The starting design is an 86-residue minibinder that lays two helices across the strands of its target, a MaoC-like domain-containing protein from Actinomycetota.

Target sequence: MSHAKTLFLEDLPVGSVLTSSARTISAQDIADYCVLSGDHNPLHTDDEWVRANTPFRERIAHGLLVLGASSGTPCPEMDALLIIAYLSESRDFKAPTYPGEAITTTWTVTENRPSRSKPDRGIVRMAVACTKDDGTVVQTGEDVLLVGRRPA

Starting binder sequence: MSYLDDEEELEALKLALRIYMAAALRLPKGSERREHTLRIVANIVKRIVKIQGGKIEKKIKEEIEAFLRKMGGKRARDLVWNTANQ

Folding the sequences together gives this model.
Amino acid sequence: MSHAKTLFLEDLPVGSVLTSSARTISAQDIADYCVLSGDHNPLHTDDEWVRANTPFRERIAHGLLVLGASSGTPCPEMDALLIIAYLSESRDFKAPTYPGEAITTTWTVTENRPSRSKPDRGIVRMAVACTKDDGTVVQTGEDVLLVGRRPA
Amino acid sequence: MSYLDDEEELEALKLALRIYMAAALRLPKGSERREHTLRIVANIVKRIVKIQGGKIEKKIKEEIEAFLRKMGGKRARDLVWNTANQ
């Protein structure tokens, strides 16, 4: 079984850009997130209600489901990064995601700051954009991560 | 469909454009992920052109041209501008 090489704070200098592969948000993902989160709002469950009460053509994914799906797993570099913790997440939600649509996420490192008091860690701040295949911007925002440093 | 008015969407598209162009330049030449990212760039440009009435702001056009010079080759240039004219 091969092992992916772990990435550390030192591997993400300011200006680094990471891009995910496409991730499809399925109707089943939306249904599962309703159960997981307890958020059964008709925006996410009821196409007839949505068409009658909103400009949307059908149910839409929860914004937080799309945020969660965008975090890390479709990107080998993000998956390999020694993330100790997410410290902050912010997102501006800019467009709906319909069932079956795919998103791609890109991170740009805007700050890389070794801890002054803890030699094993530091902060990575990244601007984030989530975009559909047709070019629609779904989310923009910022991820702030506590990341491990390479062992001495 | 965007939640945003045209001016707000244009600003989001400009931000996304810059990020995705930078991403494409860092991905390995010939890779599927680079090709996918370039296609997203092309579709962002198409949306910008649509919002701006079939033309594109000079500064943004200059940024796109600089990107295309760095990508090299005719293929990336054709993909972006042919998509934008659809």

In the binder's N-terminal loop, Y3 nestles among target F56 and F93 through P96. Helix 1 sets I19 and Y20 on a threonine-rich patch around target T106. Helix 2 runs from R33, near target T19 and E77, past I40 to R47, which meets target G135 and T136. All structures and changes in binding described here are computed, not measured.

## Round 1: Positions 23 and 40

A23F+I40H is far inferior to the starting design by the score. Binder A23, on helix 1, only grazes target V17, T19 and T106, while I40 rests on target T104 and T131. The variant cannot be placed reliably, so its contacts are unknown, but either new ring may crowd the interface.

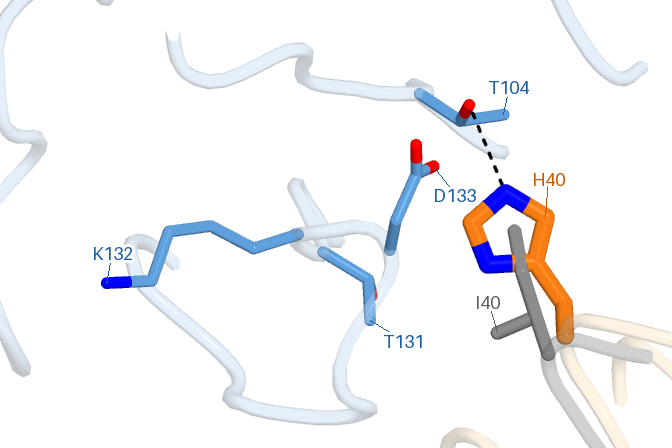
I40H near target T104 and T131, with the old side chain gray, the new one orange and target residues blue. Only one of the repeated predictions is pictured each time, with dashes for its possible hydrogen bonds; the text goes by what most predictions agree on, which may be fewer bonds.

## Round 2: Positions 37 and 40

T37Q+I40K, both on helix 2, is expected to be a much weaker binder. The original T37 lightly brushes target T19, and no dependable complex emerges after the change. Both rounds so far replace I40 with something more polar, hinting that the methyl groups of target T104 and T131 prefer a hydrophobic neighbor.

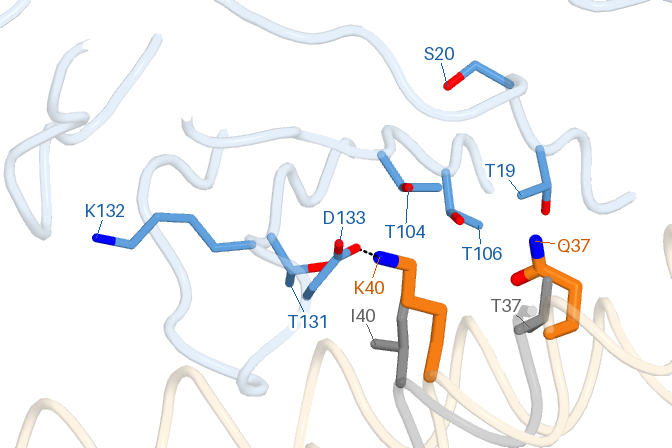
T37Q+I40K beside target T19, T104 and T131.

## Round 3: Positions 19 and 22

I19Q+A22K is superior by the score and becomes the current lead. On helix 1, position 19 trades packing against target T106 for hydrogen bonds to T108 and the backbone of A127. K22 lies against target V17, which alanine hardly reached, and binder A23 settles onto target T19. Glutamine's amide plausibly suits this polar patch, while lysine's long hydrocarbon stem can cover a valine. Either could supply the gain.

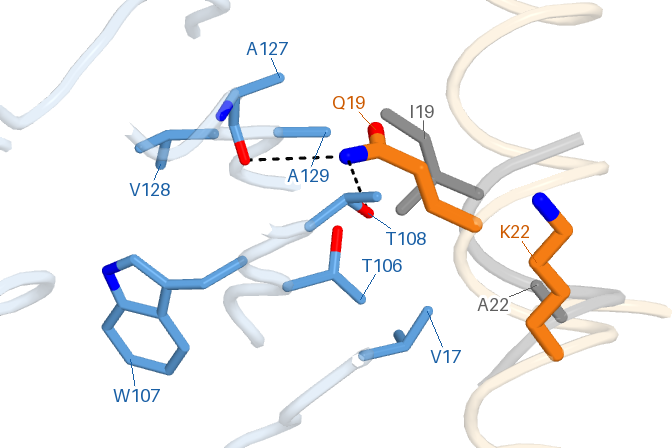
I19Q+A22K with target V17, T106, T108 and A127.

## Round 4: Positions 12 and 47

With A12E+R47E, the design is far inferior to the current lead by the score. Binder A12, on helix 1, fits against target K94 and V137, while R47 lies along target G135 and T136 and hydrogen-bonds to the latter. The variant's placement is uncertain. Glutamate may be too big for the alanine's space, and it cannot donate a hydrogen bond as arginine does.

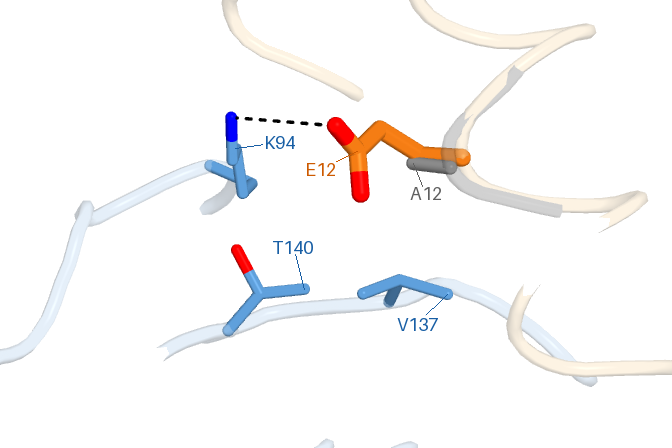
A12E among target K94, V137 and T140.

## Round 5: Positions 23 and 33

A23F+R33N should be a much weaker binder, according to the prediction. In the current lead, A23 sits on target T19, and R33 bonds to the T19 backbone, leans on target P76 and forms a salt bridge with E77. No trustworthy arrangement is found for the variant. Asparagine may be too short for that reach, and a second setback involving phenylalanine suggests limited room at 23.

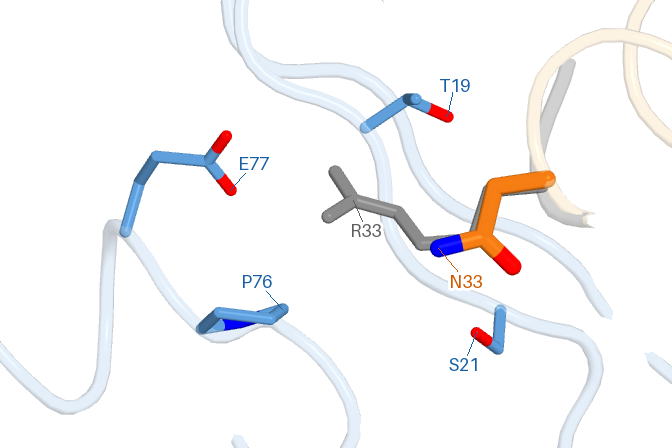
R33N, overlaid on the earlier design's pose, near target T19, P76 and E77.

## Round 6: Positions 4 and 37

L4S+T37V is about level by the score, so the current lead stays. Serine in the N-terminal loop gives up most of leucine's contact with target K94, and binder A12 loses K94 too. Meanwhile, V37 sits more snugly on target T19 than threonine did. These effects may cancel, or neither may matter much.

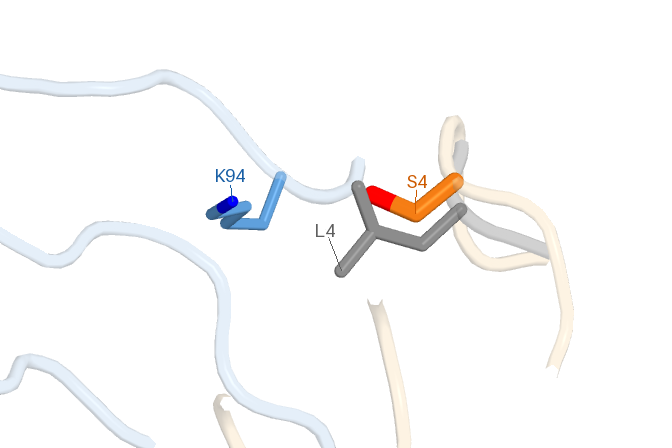
L4S next to target K94.

## Round 7: Positions 13 and 22

The helix 1 pair L13V+K22Y is expected to make a far weaker binder. Beforehand, L13 just skims target G135 and V137, and K22 covers target V17. A rigid ring might fit poorly where flexible lysine lies, and valine is less comfortable in a helix than leucine. Without a reliable model of the complex, both ideas remain guesses.

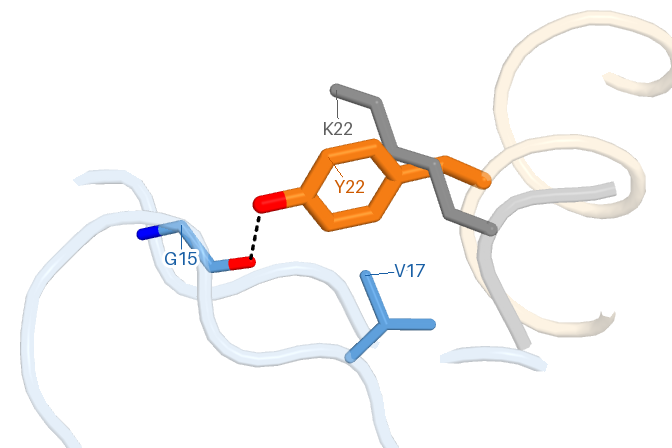
K22Y beside target G15 and V17.

## Round 8: Positions 27, 33 and 47

L27Y+R33E+R47V proves far inferior by the score. Binder L27, in the loop between the helices, touches target T19, while the two arginines hydrogen-bond to target T19 and T136. The new contacts cannot be established. Removing both arginines probably loosens helix 2, and E33 could also repel target E77.

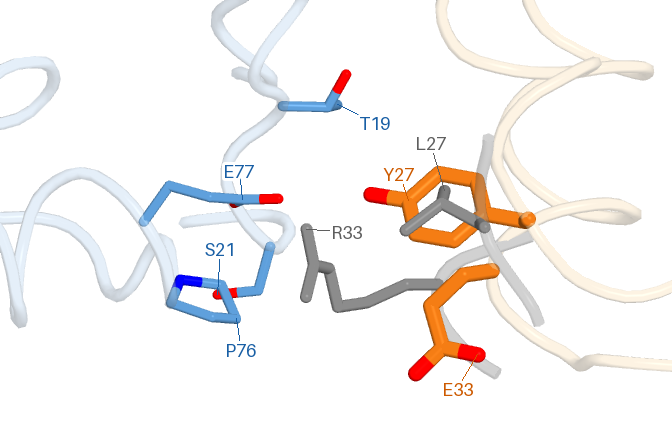
L27Y+R33E near target T19, P76 and E77.

## Round 9: Positions 13 and 47

L13V+R47H is expected to be a weaker binder than the current lead. Position 13 remains marginal, with valine just reaching target V137. H47 only grazes target D134 through T136, losing arginine's packing and hydrogen bond, and binder A12 slips off target K94. Histidine's shorter reach looks the likelier cause, though the substitutions are not tested separately.

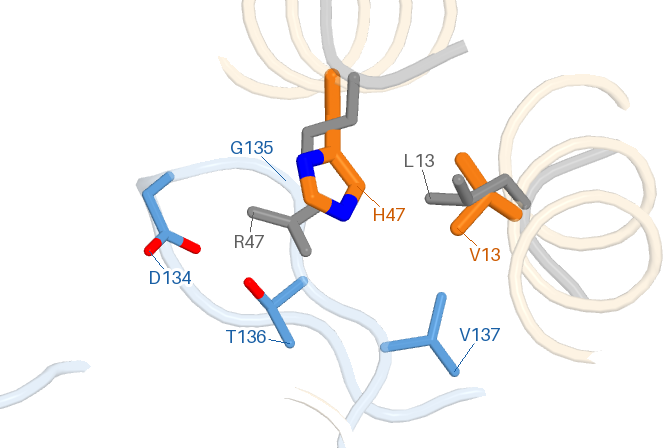
L13V+R47H along target D134, G135, T136 and V137.

## Round 10: Positions 22 and 33

K22V+R33V comes out inferior by the score. V22 keeps the contact with target V17, but V33 merely brushes target T19 and S20, giving up the backbone hydrogen bond, the P76 contact and the E77 salt bridge. Binder A23 also loses its packing against T19. This again suggests that position 33 benefits from a long hydrogen-bond donor.

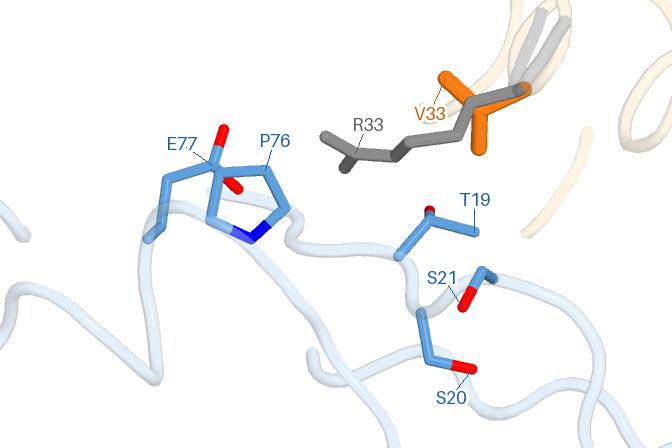
R33V with target T19, S20, P76 and E77.

## Round 11: Positions 19 and 26

Q19S+R26Q is expected to be a stronger binder and takes over as the current lead. S19 keeps the hydrogen bond to target T108 and exchanges the A127 backbone bond for packing on T106. Where R26 scarcely met target S16 and V17, Q26 hydrogen-bonds to the V17 backbone. Shorter polar side chains may match the gap between helix 1 and these strands better, although the credit cannot be divided.

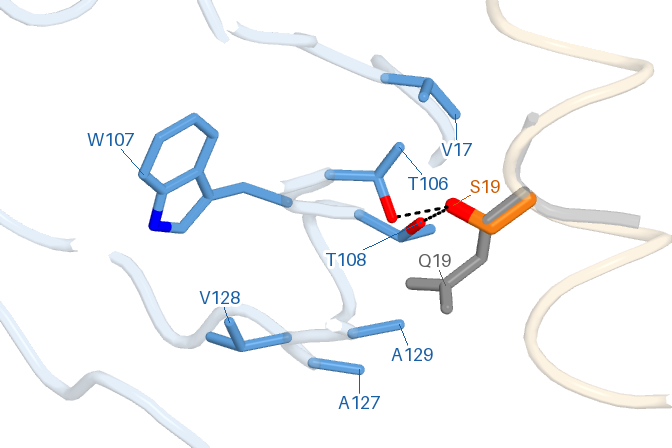
Q19S beside target T106, T108 and A127.

## Round 12: Positions 19 and 43

S19Q+N43R is inferior by the score. Q19 still bonds to target T108 but lacks serine's packing on T106. On helix 2, R43 stays against target D134 yet loses asparagine's hydrogen bond to the D133 backbone. Arginine looks attractive beside two aspartates, but no salt bridge appears, and a compact amide may fit this loop better.

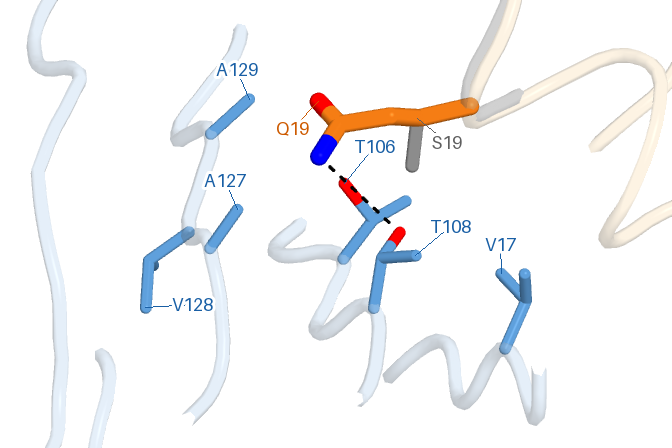
S19Q near target T106 and T108.

## Round 13: Positions 4 and 47

For L4R+R47E, the expectation is a much weaker binder. R4 retains contact with target K94 and adds a bond to the F93 backbone, but binder M1 leaves target P55 and F56, and binder Y3 leaves F93. E47 holds on to target G135 while losing T136.

New contacts from binder L15 to target T140 and from binder H36 to target D133 evidently do not compensate. The rearranged loop may contribute to the drop, as may a negative charge near target D133 and D134.

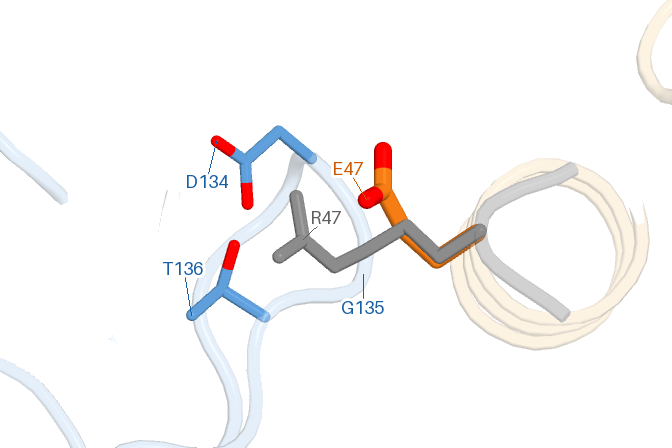
R47E against target D134, G135 and T136.

## Round 14: Positions 2, 4 and 20

S2A+L4I+Y20L is superior by the score and is carried forward as the current lead. A2 drops serine's hydrogen bond to the target K94 backbone, while I4 rests on K94 as leucine did. L20 keeps contact with target T106 but gives up tyrosine's packing and hydrogen bonds at T104 and T131.

Elsewhere, binder L15 gains target T140 and binder H36 bonds to target D133, while binder A12, S19 and R33 lose their links to target K94, T108 and E77, respectively. The contacts do not readily explain the gain. Perhaps the smaller leucine lets the helices settle more comfortably.

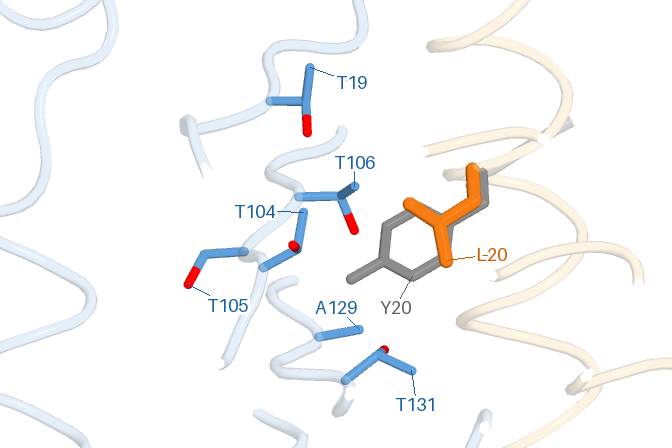
Y20L over target T104, T106 and T131.

## Round 15: Positions 19 and 43

S19Q+N43R, now applied to the new lead, is expected to be a weaker binder. Q19 replaces serine's hydrogen bond to target T106 with bonds to T108 and the A127 backbone, and R43 again loses the bond to the target D133 backbone.

Binder R33 regains target E77, and binder H36 switches from target D133 to T104. However, binder L20 loses its packing on target T106, and binder Q26 its bond to target V17. Extra hydrogen bonds at one position may come at the expense of the surrounding fit.

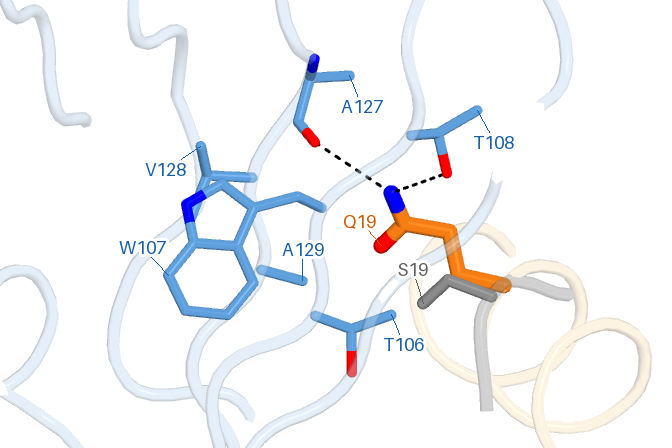
S19Q with target T106, T108 and A127.

## Round 16: Positions 3 and 27

Y3L+L27Y leaves the design inferior by the score. Binder Y3 contacts target F56, F93, K94, A95 and P96, and its backbone hydrogen-bonds to that of K94. Leucine retains only F56 and A95. Y27 gains a bond to the backbone of target T19, which L27 hardly touched, but this seems too little to offset losing the aromatic anchor.

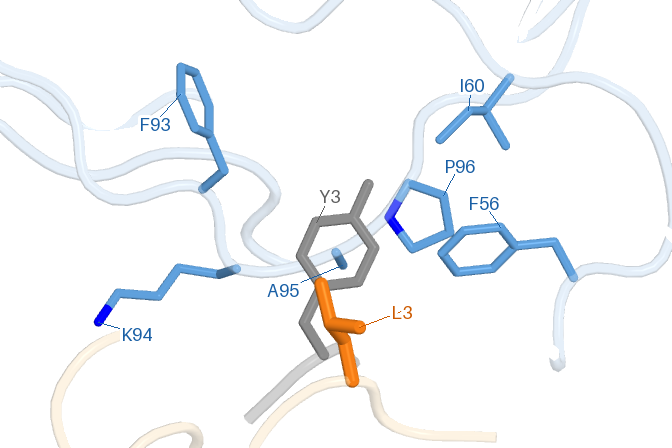
Y3L among target F56, F93, K94, A95 and P96.

## What this target wants

The best design is the lead from round 14, which carries S2A+L4I+I19S+Y20L+A22K+R26Q. It is expected to be a far stronger binder than the start, and its interface is predicted with confidence.

Final binder sequence: MAYIDDEEELEALKLALRSLMKAALQLPKGSERREHTLRIVANIVKRIVKIQGGKIEKKIKEEIEAFLRKMGGKRARDLVWNTANQ

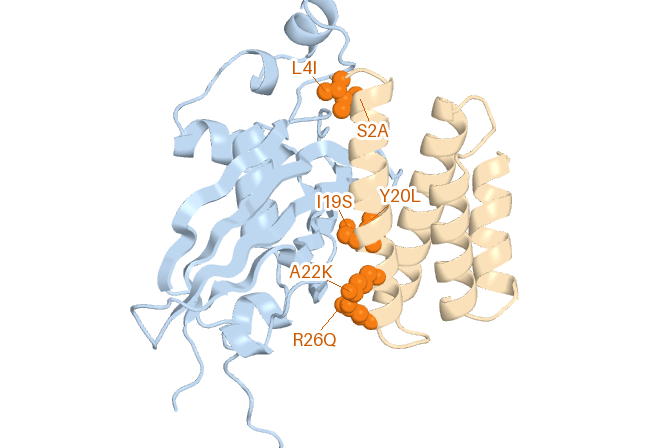
The whole final complex, with the target pale blue, the binder pale orange and side chains that differ from the start as orange spheres.

Because substitutions always come in groups, preferences at single positions are inferences. In the binder's N-terminal loop, the predictions favor aromatic Y3 between target F56 and P96, with an aliphatic residue at 4 against target K94. On helix 1, they favor alanine at 12 and 23, a small polar residue at 19 and leucine at 20 over target T106, and flexible K22 and the amide of Q26 beside target V17.

On helix 2, the predictions favor the original residues: R33 reaching the target T19 backbone, hydrophobic I40 on T104 and T131, N43 at the D133 backbone and R47 along G135 and T136. They argue against aromatic rings at binder positions 22 and 23, polar replacements at 40, glutamate at 12, and shorter or acidic side chains in place of either arginine.